# A nanobody against a YtkA-like domain, mutation by mutation

The starting design is a 113-residue nanobody that sits across the β-strands of a YtkA-like domain-containing protein from Bacillus thermotolerans, mainly through CDR2.

Target sequence: MLEVEILVPEKISLNQETILKVQVTQGKEYVEDAKEVKFELWKENQKKNSELLLAEHQGNGIYSVNKTFDEKGTYHLQTHVTARSLHTMPTKKLVVGELPKEETQSSGEGS

Starting nanobody: QVQLQESGGGLVQAGGSLRLSCAASGNILSDNDDGWYRQAPGKEREFVAAITAGGYTFYADSVKGRFTISRDNAKNTVYLQMNSLKPEDTAVYYCASDSGRYWGQGTQVTVSS

Predicted structure:
Amino acid sequence: MLEVEILVPEKISLNQETILKVQVTQGKEYVEDAKEVKFELWKENQKKNSELLLAEHQGNGIYSVNKTFDEKGTYHLQTHVTARSLHTMPTKKLVVGELPKEETQSSGEGS
Amino acid sequence: QVQLQESGGGLVQAGGSLRLSCAASGNILSDNDDGWYRQAPGKEREFVAAITAGGYTFYADSVKGRFTISRDNAKNTVYLQMNSLKPEDTAVYYCASDSGRYWGQGTQVTVSS
């Protein structure tokens, strides 16, 4: 059975590059030869306006793509993994909307 | 309560075409991912094609270029156009919606040599 683990934080900072990634396994084997791994991303209630991102294999069955979010809100990340006569589409909810205030300001503020 | 019903299966000679339809009893197809799967005797069920709510399509390698998935939201129906059919396409074909939450009963497709 093809298993996909979505390895992204549930809370994401606005206007910062985020790595969206999955690890694909079958049993104890990393699946490094998935025919196609794509991420479908949409804002809550806007699935018909989704964005499709092509992921690249990084080793050990990990496939990733970089994304910068420019609008706050609740998003859904659905991964489309086609391998070994299977297509699986697991989905994870993401929350985008708070900039790290102390980390985005280097002046005067203690950390 | 949502039900999915496939139709359009049958016996066809190799090289021929069939169009499968999947009608939903509820208005769920336009807002969800829908797909087709197939299972031949003695084999595991395998993915054939999918269409997302956003309109993106995905195909198994074995059918890419020969099969086309589409959706008509006004008719609440998903289609699978199957061209250039081969004996190895013989299987029961299942429609699925909402990422596999709903399944149809299946329709038999038999491709003779």

Numbering is sequential along each chain and follows no antibody scheme. In CDR2, T52 hydrogen-bonds to the target's E40, while Y56 and F58 rest on either side of target L52. In CDR1, D31 and D33 form salt bridges with target K48 and K47, respectively. The nanobody's framework adds F47 against target H87 and D61 against target K35.

The structures and effects described here come from a structural model, so they are plausible predictions that no experiment has verified. Each step mutates the best design so far, called the reference, and is compared with it.

## Step 1: N32Q/T52R

The nanobody's N32 only grazes target K47, while T52 leans on target E40 and hydrogen-bonds to it. The pair is expected to reduce affinity greatly, and the model cannot place the variant reliably. Arginine complements glutamate in charge, but it may be too long for a space that threonine already spans.

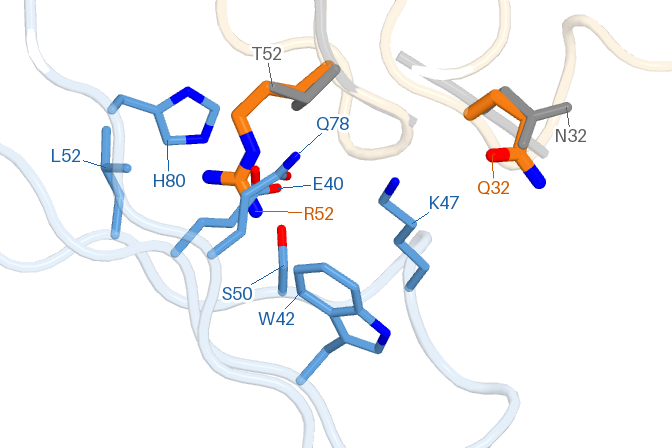
T52R/N32Q laid onto the reference pose near target E40, W42 and K47, with old side chains gray, new ones orange and target residues blue. Each close-up shows one of several predicted models, with close polar atoms joined by dashes; a bond that most other predictions lack is treated as absent in the text.

## Step 2: D31N/T52V

D31 pairs with target K48, and T52 offers its hydroxyl to target E40. Together the mutations are expected to reduce affinity, and no dependable pose emerges. Both roughly preserve shape while removing a charge or a hydroxyl, which suggests that at least one of these polar interactions matters.

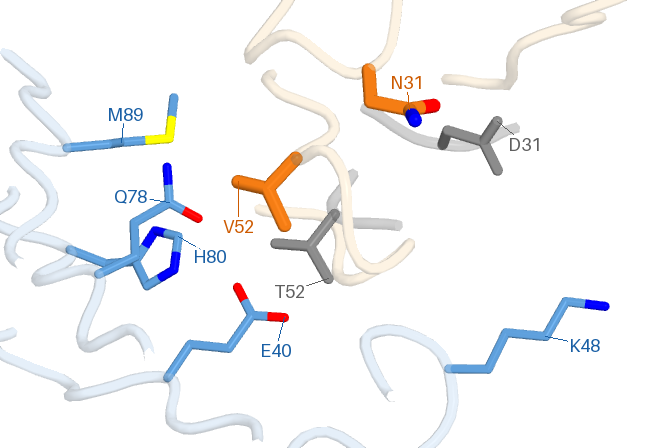
T52V/D31N beside target E40, K48 and Q78.

## Step 3: Y56I/S99A

Y56 covers target E40, S50, E51 and L52 and hydrogen-bonds to the S50 backbone; S99, in CDR3, brushes target Q78. Affinity is expected to fall, with the binding mode uncertain. Position 56 is the likelier cause, since isoleucine offers neither a broad ring nor a side-chain hydrogen bond.

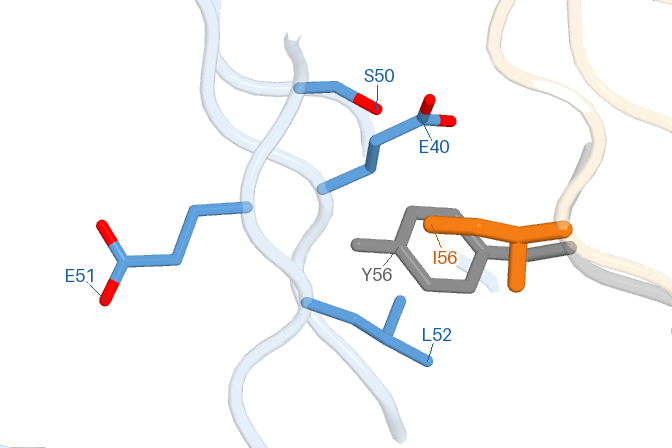
Y56I beside target E40, S50, E51 and L52.

## Step 4: N32V/G54R

N32 lies just within reach of target K47, and G54 skims target E40, K47, K48 and S50. Affinity is expected to stay about the same, so the reference stands. V32 makes no lasting contact, while R54 lies along target K48, N49 and S50 and hydrogen-bonds to the S50 backbone. Placing a positive charge near two lysines may offset those gains.

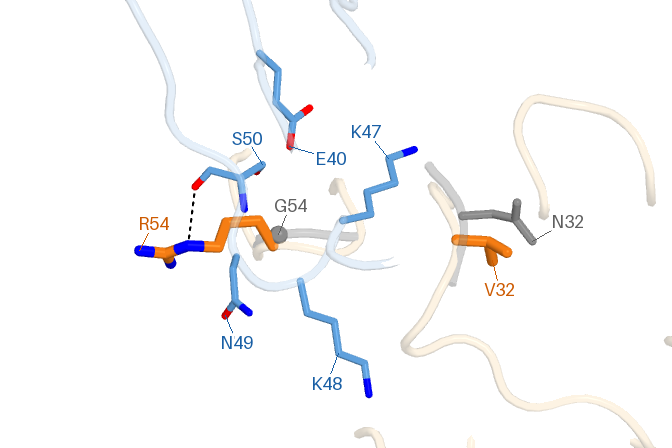
G54R/N32V near target K47, K48, N49 and S50.

## Step 5: T52N/G54E

T52 holds the hydrogen bond to target E40, with G54 loosely alongside. This combination is expected to reduce affinity, and its placement is unresolved. Asparagine may present its donor at the wrong distance, and the new glutamate could be repelled by target E40 despite the lysines nearby.

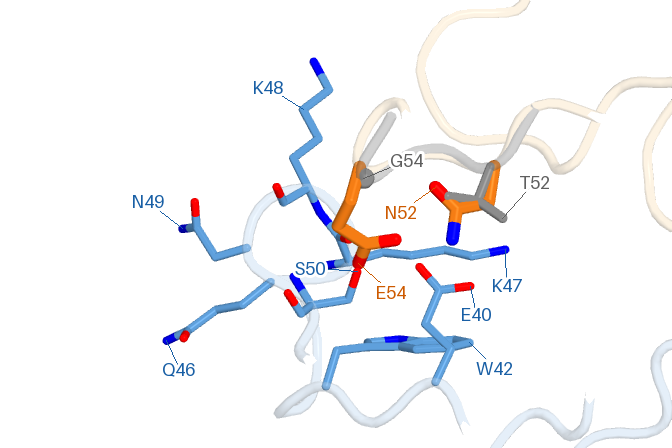
T52N/G54E overlaid on the reference pose near target E40, K47 and K48.

## Step 6: A53I/F58E

A53 rests against target K47, and F58 sits among target K38, L52, H80 and H87. The variant is expected to reduce affinity sharply and has no trustworthy pose. Glutamate probably cannot replace a ring nestled between a leucine and two histidines, even with a lysine close by. The bulkier I53 may add crowding.

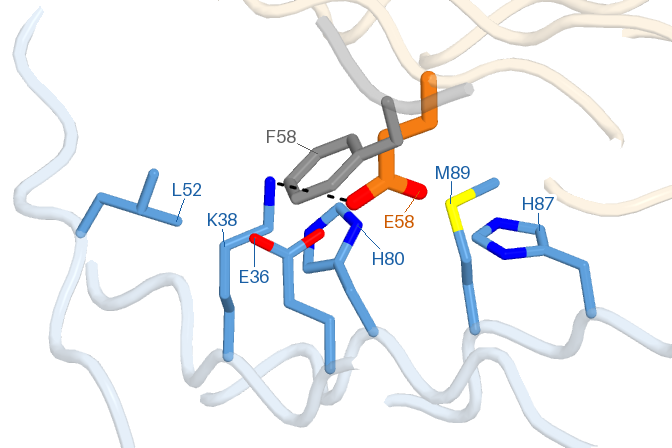
F58E among target K38, L52, H80 and H87.

## Step 7: Y59I/S99I

Y59 and S99 make only glancing contact with target T82 and Q78, respectively. No appreciable change in affinity is expected, and neither mutation is kept. I59 has no stable partner and I99 still only brushes target Q78, so the new aliphatic groups seem to find little to bury.

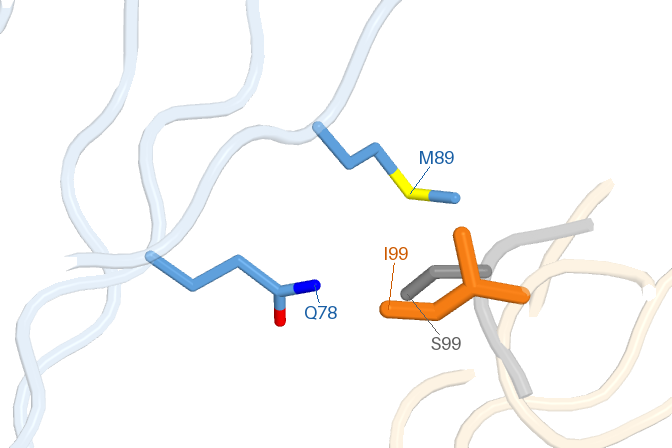
S99I near target Q78 and M89.

## Step 8: S30G/T52S

S30 is at the fringe of target K48, and T52 bonds to target E40. The pair is expected to leave affinity essentially unchanged and is not carried forward. S52 keeps the E40 hydrogen bond, the G30 backbone bonds to target K47, and the nanobody's D33 no longer crowds the like charge of E40. At position 52, the hydroxyl apparently matters more than the methyl.

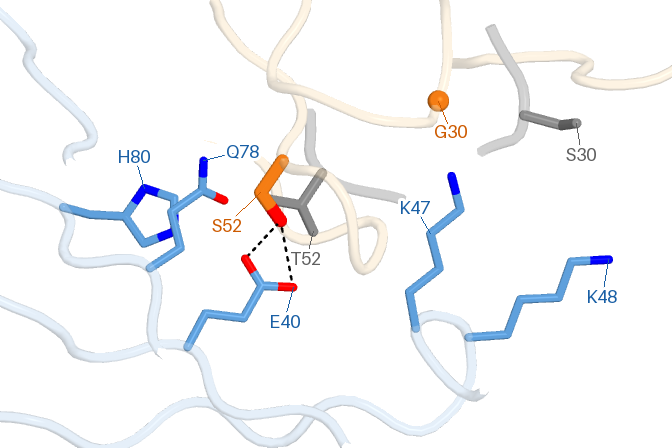
T52S/S30G beside target E40, K47 and K48.

## Step 9: L29F/R101K

Neither L29 in CDR1 nor R101 in CDR3 has a persistent contact with the target. Expected affinity holds level, and the reference stays. F29 and K101 are just as uninvolved, as one might anticipate for conservative changes outside the interface.

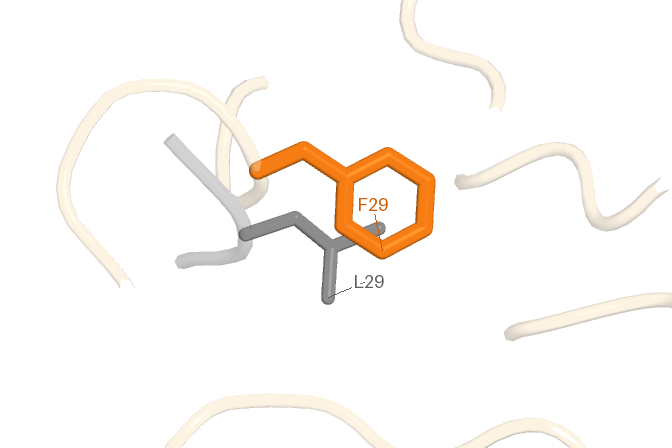
L29F, with no target residue close enough to draw.

## Step 10: S30D/F58W

S30 grazes target K48, while F58 fills the space between target K38, L52, H80 and H87. These mutations are expected to reduce affinity, and the model settles on no clear arrangement. Tryptophan may be too large for the phenylalanine site, though the extra acid in an already acidic CDR1 could also contribute.

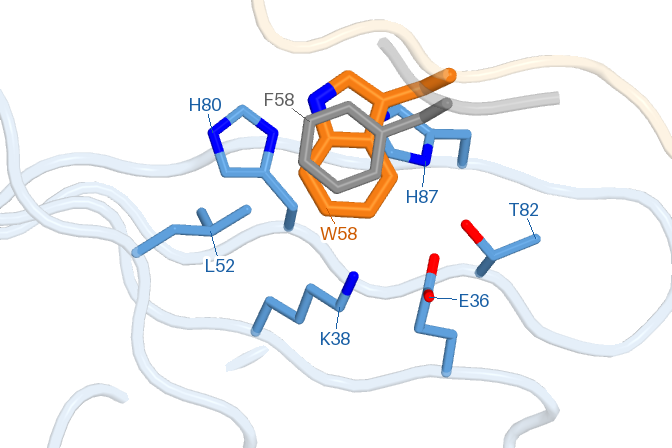
F58W among target K38, L52, H80 and H87.

## Step 11: A53S/Y56D

A53 touches target K47, and Y56 spreads over target E40 and S50 through L52. A reduction in affinity is expected, with the pose in doubt. Aspartate removes the ring and brings a negative charge near target E40 and E51, a likelier explanation than the small change at position 53.

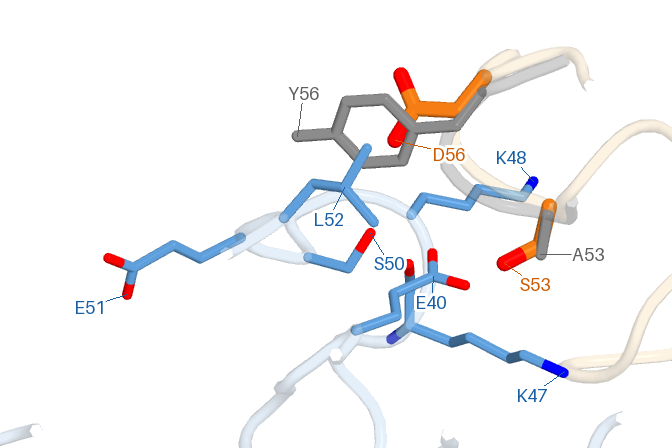
Y56D/A53S superposed on the reference pose near target E40, K47, E51 and L52.

## Step 12: T52S/Y56W

T52 and Y56 both contact target E40, with the tyrosine also reaching target S50, E51 and L52. The pair is expected to enhance affinity and becomes the reference. S52 retains the E40 hydrogen bond, W56 lies on target E40 and L52 and bonds to target S50, and framework F47 picks up target T82.

The indole plausibly suits this patch by combining a wide surface with a hydrogen-bond donor. T52S appeared in the neutral step 8, which points toward tryptophan without isolating its effect.

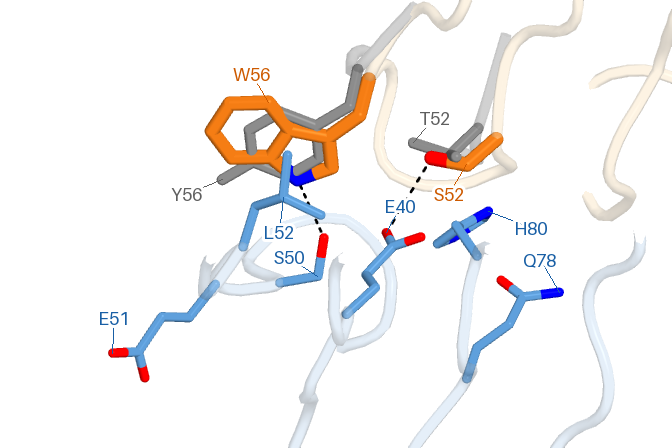
Y56W/T52S against target E40, S50 and L52.

## Step 13: G54N/W56S

G54 sits lightly against target E40 and the loop around target K47, while W56 covers target E40 and L52. The change is expected to reduce affinity severely, and the variant cannot be positioned with confidence. Position 54 accepted arginine in step 4, so loss of the large ring is the stronger suspect.

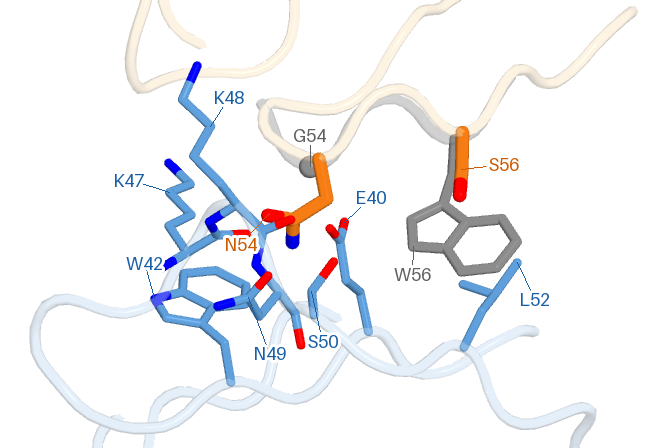
W56S/G54N laid onto the reference pose near target E40, S50 and L52.

## Step 14: D33I/S52K

D33 bonds to target Q78 and touches target M89, but sits close to the like-charged target E40, the partner of S52. The mutations are expected to reduce affinity. K52 forms a salt bridge with E40, bonds to Q78 and touches target H80, and D31 regains target K48. However, I33 has no consistent contact, and framework F47 loses target T82, S85 and L86. The long lysine may win its ion pair by shifting the nanobody off its framework contacts.

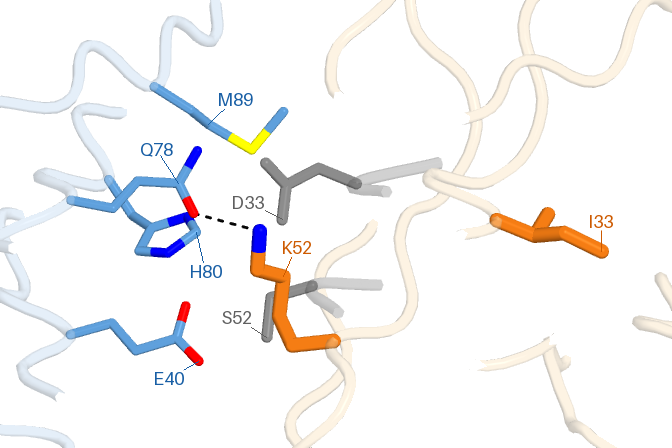
S52K/D33I near target E40, Q78, H80 and M89.

## Step 15: S99A/G100N

In CDR3, S99 skims target Q78 and M89, and G100 has no regular partner. This pair is expected to enhance affinity and is carried forward. A99 settles against target M89, N100 hydrogen-bonds to the backbone of target H87, and D33 recovers its salt bridge with target K47. A small methyl group beside methionine and an amide beside exposed backbone seem to give CDR3 a foothold, though their shares cannot be separated.

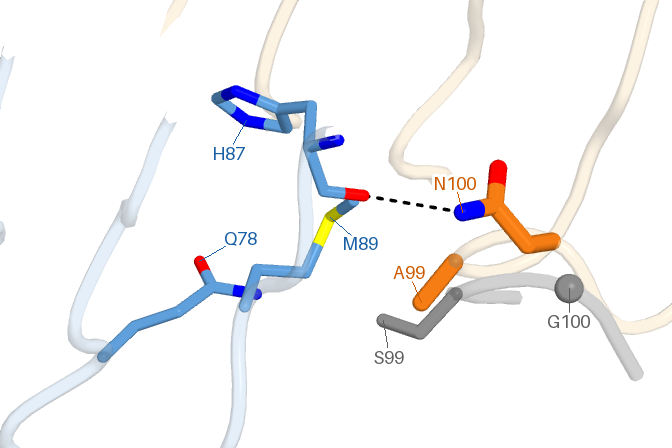
S99A/G100N beside target Q78, H87 and M89.

## Step 16: D33S/A53P

D33 pairs with target K47 and bonds to target Q78, while A53 rests on K47. The variant is expected to enhance affinity and takes over as the reference. S33 keeps the Q78 bond and touches target M89, and P53 fits against target W42 and Q78.

Elsewhere in CDR1, the S30 backbone and the D31 side chain now engage target K47, and N32 bonds to target Q78, while in CDR2 W56 gives up a contact with target E51. Serine probably helps by removing an acid near target E40, and proline may stiffen CDR2 while offering its ring to the target's tryptophan.

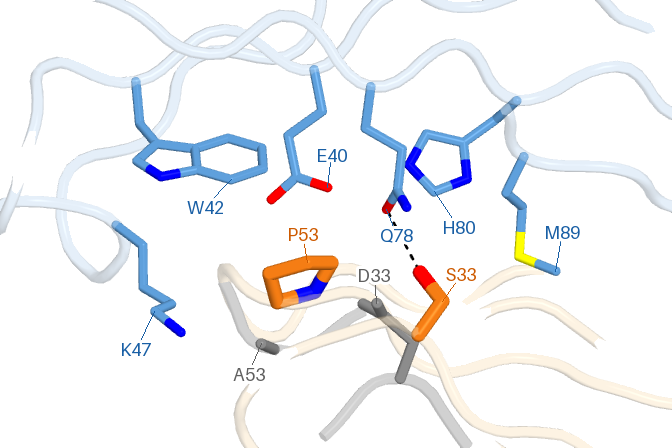
D33S/A53P among target E40, W42, K47, Q78 and M89.

## Step 17: F58W/N100V

F58 contacts target L52, H80 and H87, and N100 bonds to the H87 backbone. Together these mutations are expected to reduce affinity substantially. W58 keeps those neighbors and adds a hydrogen bond to target E36, but V100 only brushes H87. The nanobody's A50 gains target M89, while N32 loses target Q78 and F47 loses target T82. Valine cannot reproduce the amide's bond, and the larger ring may displace the nanobody, consistent with step 10.

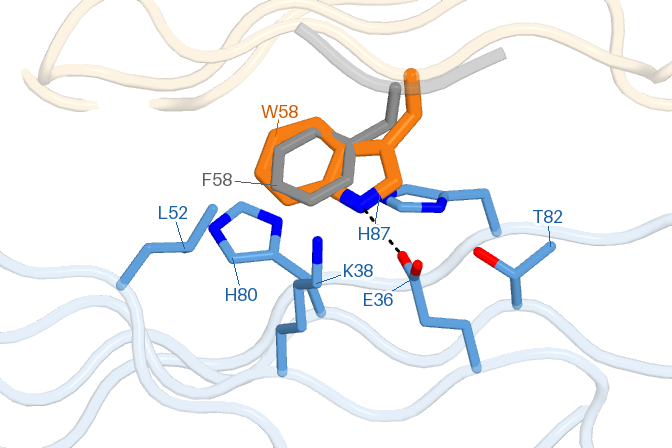
F58W near target E36, L52, H80 and H87.

## Step 18: W56Y/N100G

W56 lies on target E40 and L52 and bonds to target S50, and N100 holds the backbone of target H87. Restoring both starting residues is expected to reduce affinity markedly. Y56 resumes its original contacts, G100 disengages, and P53 gains target K47. Meanwhile S30 and D31 lose K47, and N32 loses target Q78. One or both of the replaced residues apparently help hold CDR1 in position from a distance.

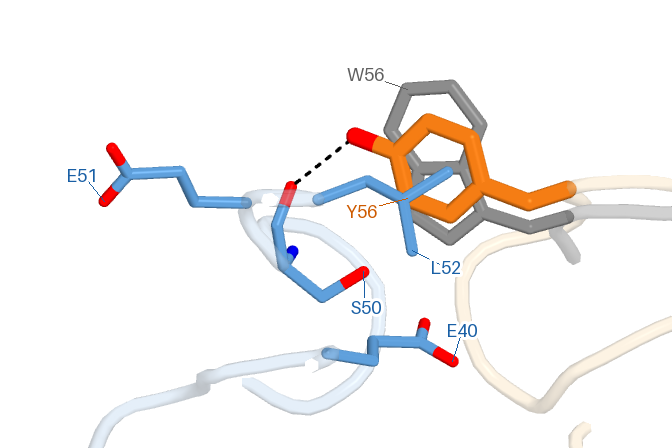
W56Y beside target E40, S50, E51 and L52.

## Step 19: S30R/S52M

S30 bonds through its backbone to target K47, and S52 through its hydroxyl to target E40. The pair is expected to reduce affinity steeply, leaving no credible pose. Methionine is long and lacks a hydroxyl, fitting the pattern at position 52, while R30 may be repelled by the target's lysines.

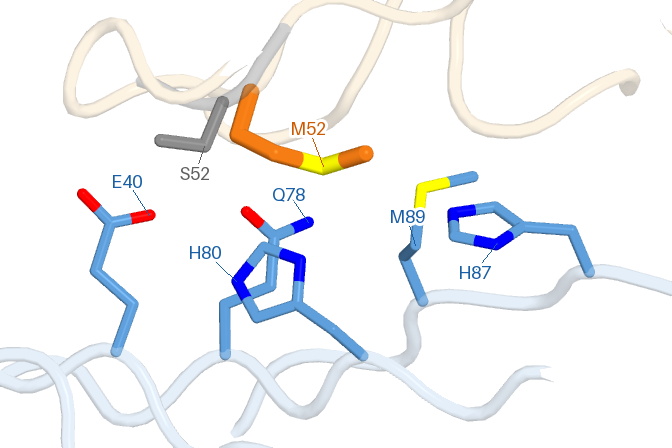
S52M near target E40, Q78 and H80.

## The final design

The best design is the one from step 16, which carries D33S/T52S/A53P/Y56W/S99A/G100N. It is expected to enhance affinity greatly over the start, and its interface is modelled with confidence.

Final nanobody: QVQLQESGGGLVQAGGSLRLSCAASGNILSDNSDGWYRQAPGKEREFVAAISPGGWTFYADSVKGRFTISRDNAKNTVYLQMNSLKPEDTAVYYCASDANRYWGQGTQVTVSS

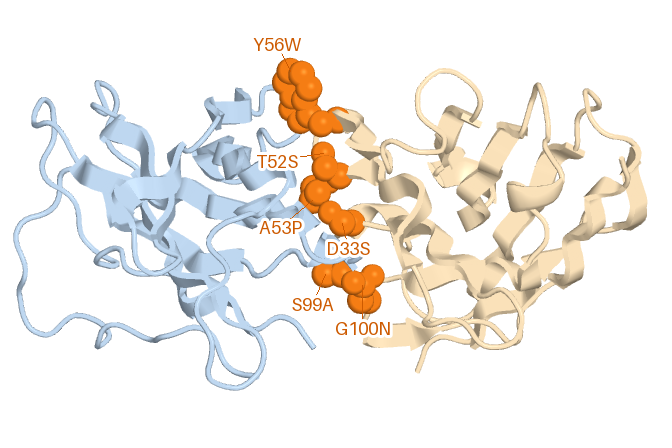
The whole final complex, with the target pale blue, the nanobody pale orange and side chains that differ from the start as orange spheres.

## What this target wants from a binder

The predictions favor a CDR2 built around target E40 and L52: a small hydroxyl at binder position 52 to bond to E40, tryptophan at 56 to cover both residues, and phenylalanine at 58 against target L52, H80 and H87. Proline at 53 suits target W42, and the G54 backbone adds another bond to E40.

On the flanks, they favor a polar CDR1, with S30 and D31 engaging target K47 and the neutral N32 and S33 bonding to target Q78. In CDR3, alanine at 99 meets target M89 and asparagine at 100 bonds to the target H87 backbone. The framework contributes too: Y37 and F47 grip target L86 and H87, and D61 pairs with target K35.

The predictions argue against long or hydroxyl-free side chains at binder position 52, nonaromatic residues at 56, glutamate or tryptophan at 58, loss of the amide at 100, and acids close to target E40. Because the mutations came in pairs, each preference is an inference. Overall, close fit with well-placed hydrogen bonds is favored over an extra salt bridge or bond gained at the expense of the surrounding interface.